# Fitting a helical minibinder to an MCpol domain

A binder for this site has to cover exposed leucine, isoleucine and tyrosine side chains while accommodating the charged and polar groups around them. Burying nonpolar surface is favorable, but burying a charge without a partner is costly. The target was an MCpol domain-containing protein from Bacteroidota, possibly one domain of a larger chain, and the binder was a 94-residue minibinder.

Target sequence: MKYQFAFFDGDNVGNTLEILLLDNNVRQAQNLSENINRAIIEIKEKLQNKGDIIIAGGDDILVRLKNDDDLVKILEDIRQIFANTTGLTISCGVGKDIQTAIYQLSIAKLYGKNQIKFSK

Starting binder: DDDDREEMEEIVEELRENMSDLLEDFRRRYRRERGRDRFDVIADAADEVEGLFGRALRALRRQFGRRARDALSELAAIRREFAERFARVLAAAQ

The predicted pose of the binder on its target:
């Protein structure tokens, strides 16, 4: 019955793309952008029967998931998919409402990224 | 060369000073606010940190390219140190 919101944000995506473009590495920037798109598609497929996808665009994902025994595993699987496909990490914040999930995502970023932060 | 090294050190030290100032400003704002008003303080701090690191990273890469390897390693160390200090400030304010 209870749900949790999970808000994912790709780590260093904007900075990495900007540096590649500043270095005129257009092909590498295109490859990264394509890999991010593929990662998001794969993540959406992983979530298809697991919860409600609210936002899925760019390098951001907001999803509502059942708060059950599989929650942490699903979130870690998403992090692994993103890392394996893009070579970049992704951070996540989890909370009982969207504002709390955003708060926890900000904490994850302040704690150094590449992690999931849960509401206490 | 020595001139390049000195310029890279200046960028790194400026980031270190700005991160220290940011942490102190965060501490003051966070202690002043309560409840969900603190959510904005945390979100603002996260945005500011990303901005400071992004600017330093771009300055080093644009000006020095691959010669900035050691300076970029120092940025990573600064981020780790900031995370540790941030966690202590947050815990102390609970």

Structures and outcomes alike were computed, with each effect judged by comparing predicted interfaces, and nothing was measured. Every candidate was made by substituting binder residues in the current lead, initially the starting binder, and was compared with that lead.

## The nonpolar face and its rim

The first candidate changed Ile42 to Val in helix 2, where the isoleucine lay against target Tyr103, Ser106 and Ile107. The substitution appeared to improve predicted binding, and this became the current lead. Valine kept all three partners. Binder Leu90 reached target Ile107, while binder Val49, Phe82 and Phe86 each lost a contact. Trimming one carbon may have let the helices settle differently.

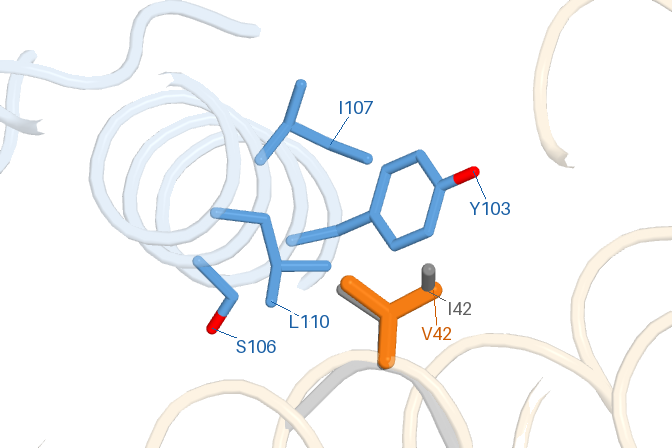
Ile42 to Val beside target Tyr103, Ser106, Ile107 and Leu110, with the old side chain gray, the new one orange and target residues blue. In every panel, a dashed line is a polar contact in that particular model; the text goes by what most predictions agree on, which may be fewer bonds.

Next came Ala87 to Leu in helix 3, where the alanine rested on target Tyr111. As a result, predicted affinity fell sharply, and the candidate was dropped. No reliable binding arrangement emerged, so there were no contacts to explain the loss. Leucine may have lacked room among the neighbors it had in this lead.

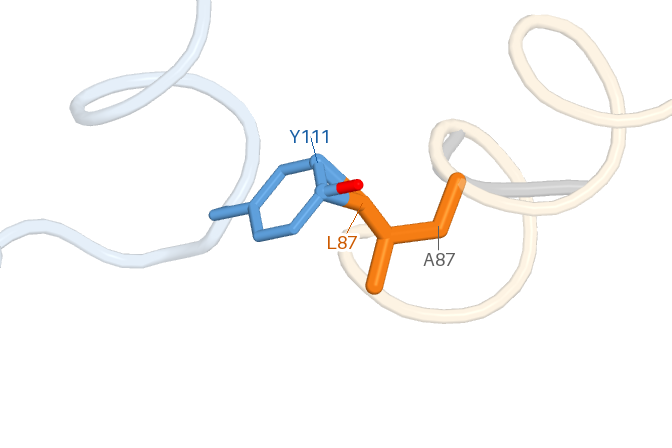
Ala87 to Leu beside target Tyr111.

Arg36 to Tyr was then paired with Arg79 to Ile. Arg36, in helix 2, formed a salt bridge with target Asp97 and hydrogen bonds to Gln99 and Thr100. Arg79, in helix 3, bonded to the backbone of target Lys109 but sat near the like charge of Lys113. Relative to the current lead, modeled binding deteriorated badly. The complex could not be placed with confidence, and the two substitutions could not be judged separately.

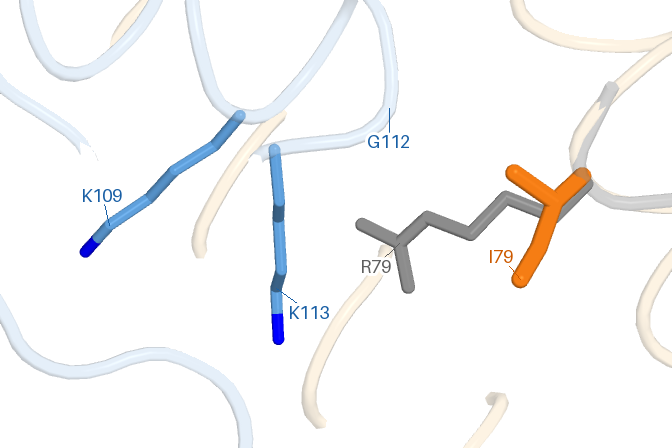
Arg79 to Ile, overlaid on the earlier pose, near target Lys109, Gly112 and Lys113.

Ala43 to Val altered a helix 2 residue that only grazed target Ser106. Carrying it, the binder was predicted to bind like the current lead, which stayed in place. Valine also just brushed Ser106, suggesting spare room here. Binder Leu90 gained target Leu110, while binder Arg36 lost its polar contacts without an evident net cost.

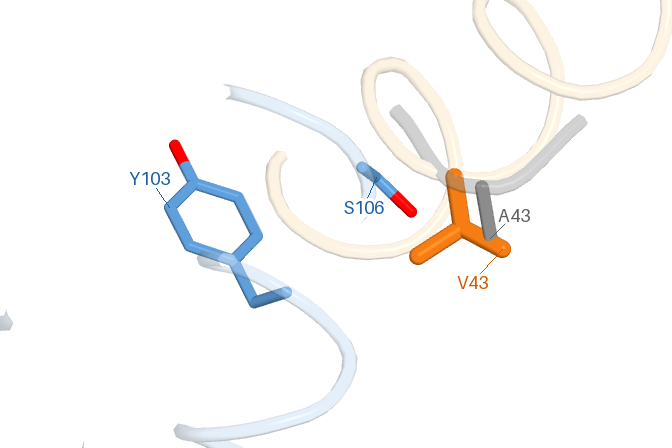
Ala43 to Val near target Tyr103 and Ser106.

The next candidate combined Ala83 to Ser with Ala91 to Glu, both in helix 3. Ala83 touched target Tyr111, whereas Ala91 had no lasting partner. The modeled pair appeared to enhance binding, and both were carried forward. Ser83 made only light contact, but Glu91 lay against Tyr111 and hydrogen-bonded to it, and binder Leu90 reached target Leu110. A carboxylate suits a tyrosine hydroxyl, though neither substitution was tested alone.

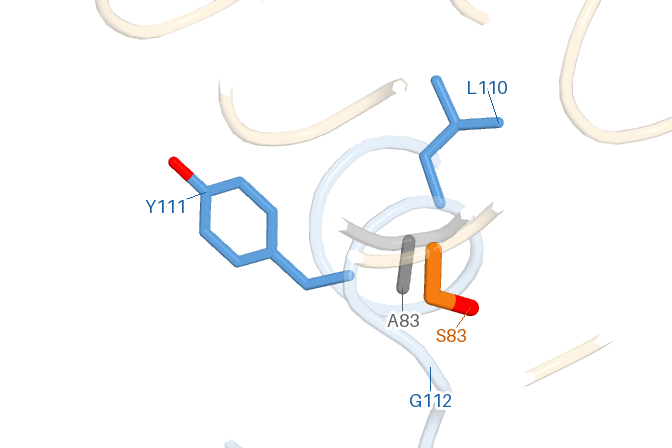
Ala83 to Ser beside target Leu110, Tyr111 and Gly112.

Three substitutions followed together: Phe39 to Met, Phe86 to Ile and Ala87 to Leu. Phe39, in helix 2, covered target Gln99, Thr100 and Tyr103, while Phe86 met Leu110 and Ala87 met Tyr111. The trio appeared to improve predicted binding and became the current lead. Met39 kept Gln99 and Tyr103, Ile86 kept Leu110, and Leu87 spanned Leu110 and Tyr111. Binder Arg36 and Asp40 gained hydrogen bonds to target Gln99, although a few other contacts disappeared.

Leu87 had fared poorly on its own, so its surroundings probably mattered. Shrinking the adjacent residue 86 may have made room, but several other positions had also changed.

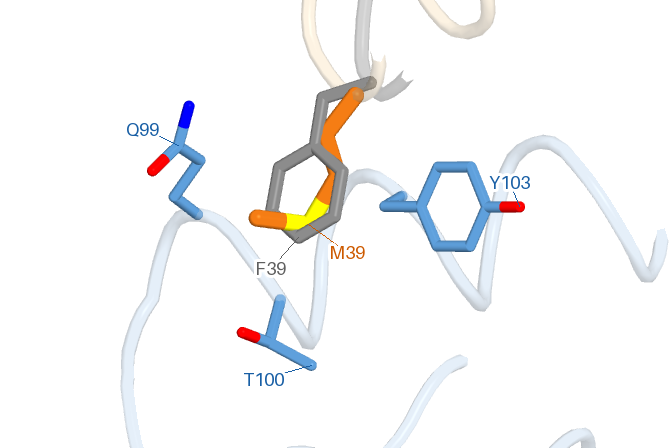
Phe39 to Met beside target Gln99, Thr100 and Tyr103.

## Along helices 2 and 3

Arg61 to Ile came with Leu87 to His. Arg61, in helix 2, lay on target Ile19 and formed a salt bridge with Asp23, while Leu87 covered Leu110 and Tyr111. With these substitutions, computed affinity dropped steeply, and neither was kept. Ile61 retained Ile19 but could not pair with Asp23. His87 hydrogen-bonded to Tyr111 but left Leu110, and binder Arg36 lost its salt bridge and hydrogen bonds. Extra packing by binder Val42 and Ala45 apparently could not compensate.

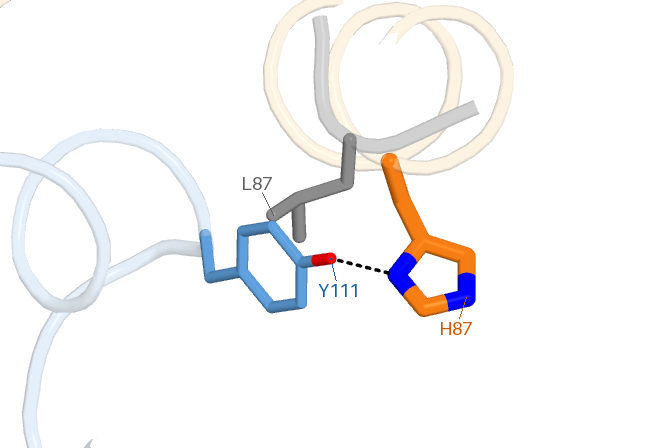
Leu87 to His beside target Tyr111, with the old binder overlaid on the new pose.

Ala43 to Val returned in the newer lead, where the alanine skimmed target Ile102 and Ser106. Against that lead, predicted binding was essentially unchanged, and the alanine stayed. Valine now nestled against target Ile102 and Tyr103, a reminder that additional contact need not bring a benefit.

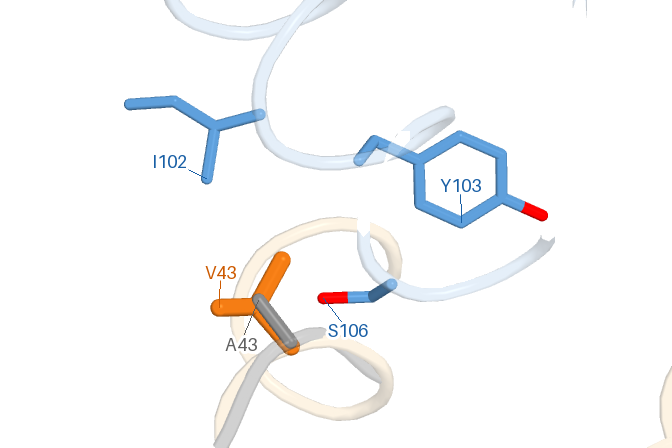
Ala43 to Val beside target Ile102, Tyr103 and Ser106.

Leu57 to Ala was combined with Leu90 to Phe. Leu57, in helix 2, leaned on target Asn15 and Ile19, whereas Leu90, in helix 3, scarcely reached Tyr103 and Ile107. Carrying both, the binder was expected to bind far worse, and it was set aside. Phe90 packed against both its neighbors, but Ala57 lost contact, and binder Asp40 lost its bond to target Gln99. Uncovering Ile19 was a plausible cost, though the phenylalanine could also have contributed.

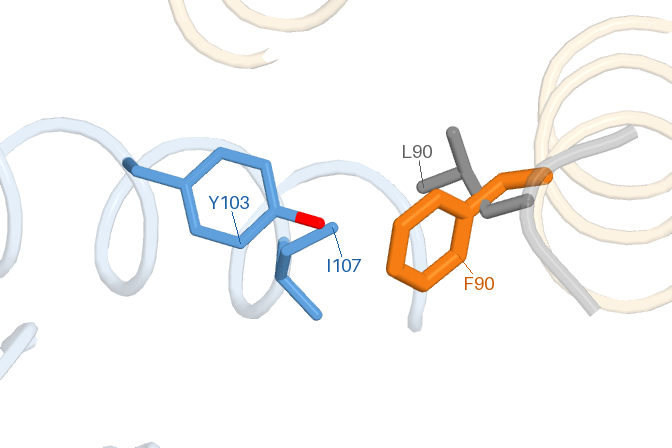
Leu90 to Phe beside target Tyr103 and Ile107.

## The polar flanks and neighboring packing

Another candidate joined Arg36 to Tyr with Arg58 to Gln. Arg36 paired with target Asp97 and both touched and hydrogen-bonded to Gln99. Arg58, farther along helix 2, bonded to target Asn15 and lay against Glu18. The modeled changes appeared to impair binding severely and were discarded. No trustworthy pose was found. Each removed a positive charge near a target carboxylate, a possible cause.

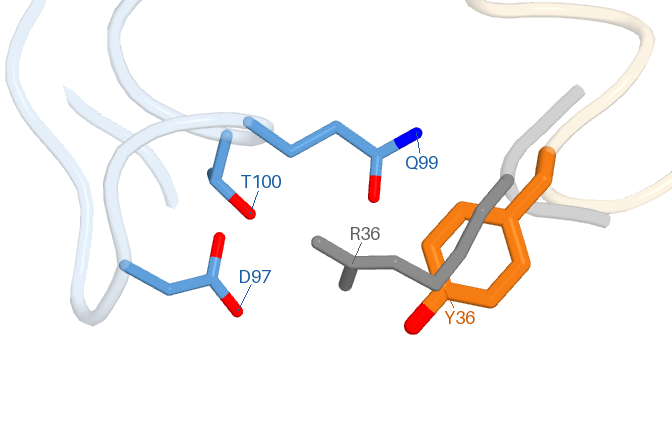
Arg36 to Tyr near target Asp97, Gln99 and Thr100.

Arg36 to Glu, Leu87 to Phe and Leu90 to Arg came next. The old residues, respectively, held target Asp97 and Gln99, covered Leu110 and Tyr111, and grazed Tyr103 and Ile107. Together the substitutions appeared to weaken predicted binding greatly, leaving the lead unchanged. The binder's position was again unresolved. Glutamate could have repelled Asp97, and arginine brought charge to a nonpolar patch, but neither explanation was isolated.

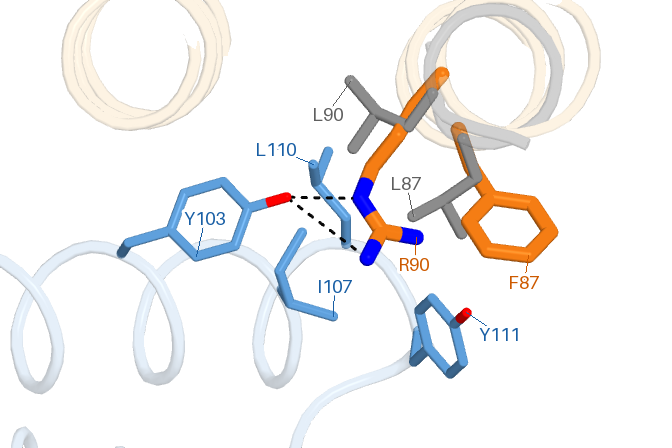
Leu90 to Arg and Leu87 to Phe near target Tyr103, Ile107, Leu110 and Tyr111.

Asp37 to Ala accompanied Arg58 to Gln. Asp37, in helix 2, had no regular target partner, while Arg58 engaged target Asn15 and Glu18. As a result of the pair, predicted affinity decreased greatly, and it was dropped. Neither new residue held the target, the binder shifted, and binder Arg36 lost its salt bridge. The shorter, neutral Gln58 was the likelier cause, although Asp37 could have mattered indirectly.

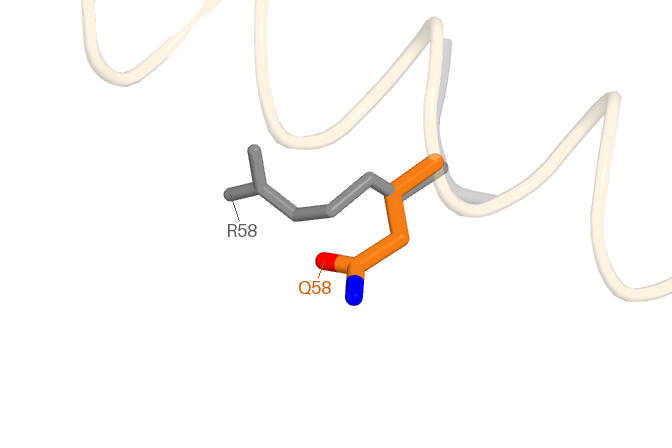
Arg58 to Gln, with the old binder overlaid on the new pose and no target residue close enough to draw.

The following candidate carried Arg36 to Ala, Ala43 to Ile and Arg61 to Lys. The arginines formed salt bridges with target Asp97 and Asp23, respectively, and Ala43 lightly touched Ile102 and Ser106. Relative to the current lead, computed binding deteriorated sharply, and none was retained. The binder adopted a different pose, with Ala36 and Lys61 out of contact and Ile43 brushing target Asp9. So broad a rearrangement left it unclear whether lysine alone could replace Arg61.

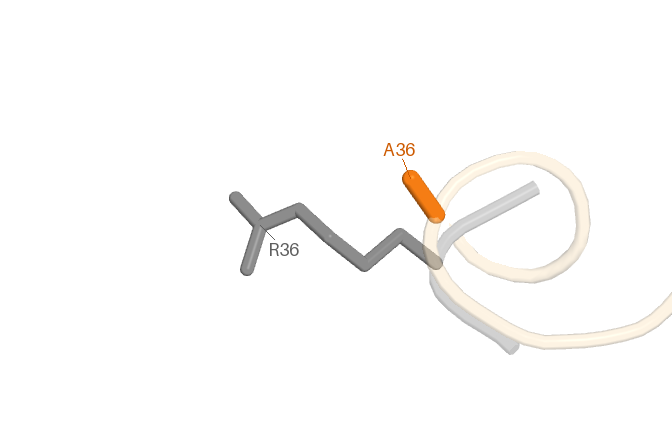
Arg36 to Ala, with the old binder overlaid on the new pose and no target residue near enough to show.

Ala43 to Val was next tried with Gly54 to Asp, also in helix 2. The alanine skimmed target Ile102 and Ser106, and the glycine skimmed Asn15. Carrying these, the binder was predicted to bind about as well as the current lead, which remained. Val43 met target Ile102 and Tyr103, Asp54 hydrogen-bonded to Asn15, and binder Arg66 paired with Asp23. Binder Leu57 lost Asn15, so gains and losses may have balanced.

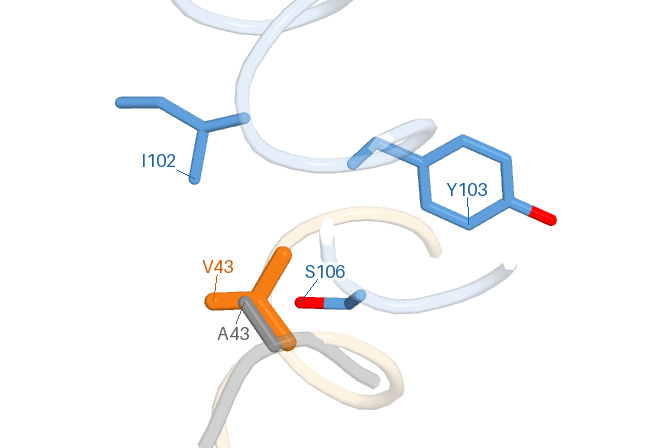
Ala43 to Val near target Ile102, Tyr103 and Ser106.

Arg36 to Tyr was then modeled alone, replacing the residue that held target Asp97 and Gln99. It appeared to impair binding severely and was not kept. Tyrosine found no stable partner, and binder Asp40 also lost Gln99. A rigid, neutral ring presumably could not replace arginine's charge and flexible reach. This substitution might therefore have sufficed to undermine the earlier pairs containing it.

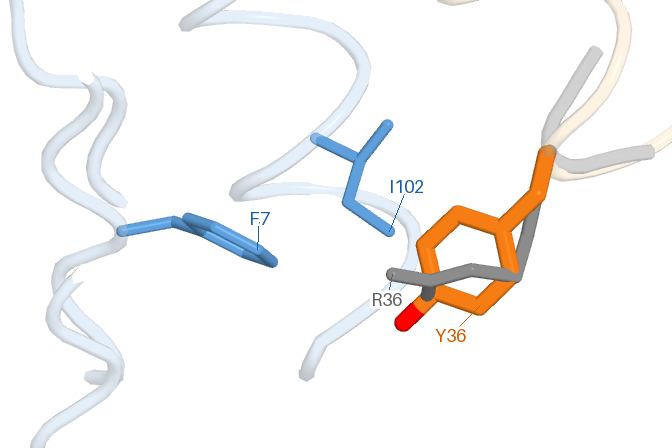
Arg36 to Tyr near target Phe7 and Ile102, with the old binder overlaid on the new pose.

## Packing near Tyr103, Tyr111 and Asn15 of the target

Ala43 to Ile was paired with Leu87 to Phe. The alanine bordered target Ile102 and Ser106, and the leucine covered Leu110 and Tyr111. These substitutions appeared to reduce predicted binding greatly, so the lead stood. Ile43 met Ile102 and Tyr103, but Phe87 kept only Tyr111. Binder Arg79 and Ser83 gained hydrogen bonds to the target backbone, while Arg36 lost its salt bridge. The added bulk may have disturbed the fit.

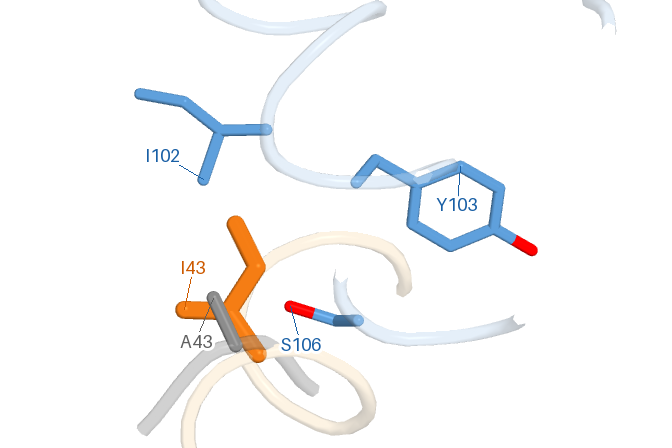
Ala43 to Ile beside target Ile102, Tyr103 and Ser106.

Ala43 to Leu and Leu57 to Phe enlarged two helix 2 residues, one grazing target Ile102 and Ser106, the other resting on Asn15 and Ile19. In consequence, computed affinity fell steeply, and both were discarded. No dependable complex was obtained, so crowding at either position remained only a guess.

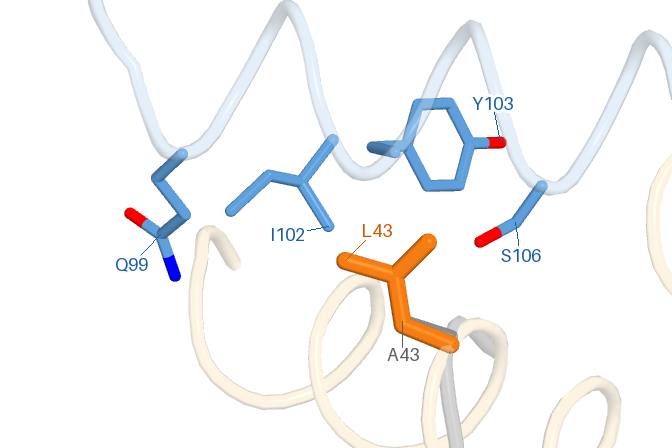
Ala43 to Leu, overlaid on the earlier pose, near target Gln99, Ile102, Tyr103 and Ser106.

Gly54 to Asp was also tested alone, at the glycine that just reached target Asn15. Compared with the current lead, modeled binding deteriorated greatly, and the glycine stayed. No convincing pose emerged. The same aspartate had been tolerated alongside Val43, and the contacts did not explain the difference.

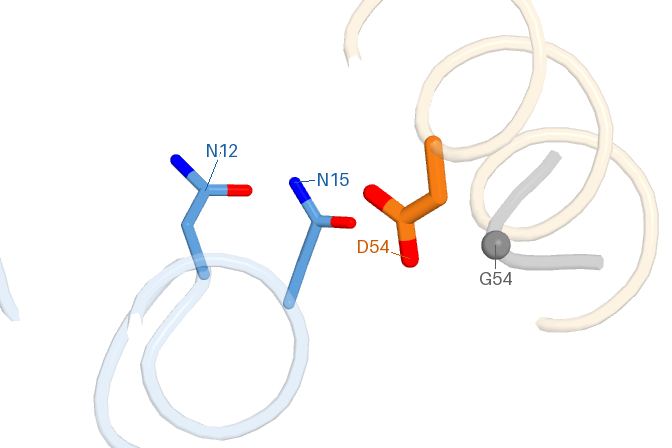
Gly54 to Asp near target Asn12 and Asn15.

## The whole interface

The best design combined Ile42 to Val, Ala83 to Ser, Ala91 to Glu, Phe39 to Met, Phe86 to Ile and Ala87 to Leu. It was predicted to bind far better than the starting binder, with a confidently modeled interface.

Final binder: DDDDREEMEEIVEELRENMSDLLEDFRRRYRRERGRDRMDVVADAADEVEGLFGRALRALRRQFGRRARDALSELAAIRREFSERILRVLEAAQ

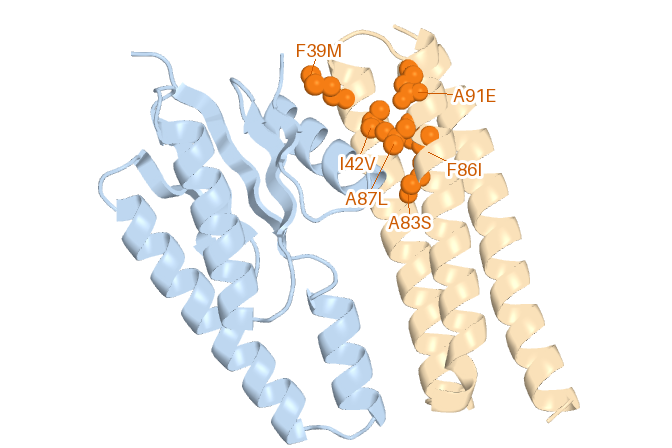
The final complex, with the target pale blue, the binder pale orange and side chains that differ from the start as orange spheres.

The predictions favored moderately sized nonpolar side chains over the target's hydrophobic face: binder Met39 and Val42 on Tyr103, and Ala46, Ile86 and Leu87 on Leu110, with Leu87 also covering Tyr111. Binder Leu57 covered target Ile19. Ser83 and Glu91 helped as a pair, although Glu91 was not among the final contacts.

Around this packing, the favored design placed long positive side chains near target carboxylates, with binder Arg36 at Asp97, Arg58 at Glu18 and Arg61 at Asp23. Binder Glu50 paired with target Lys113, and Asp40 bonded to Gln99. Every candidate replacing one of those three arginines fared far worse, although only Arg36 to Tyr was tested alone, and one candidate lost Arg36's contacts without penalty.

The predictions also argued against anything larger than valine at binder position 43, rings at 87, and alanine or phenylalanine at 57, all on evidence from combined substitutions. Leu87 and Asp54 depended on the rest of the sequence, so neither should be assumed to transfer to another design.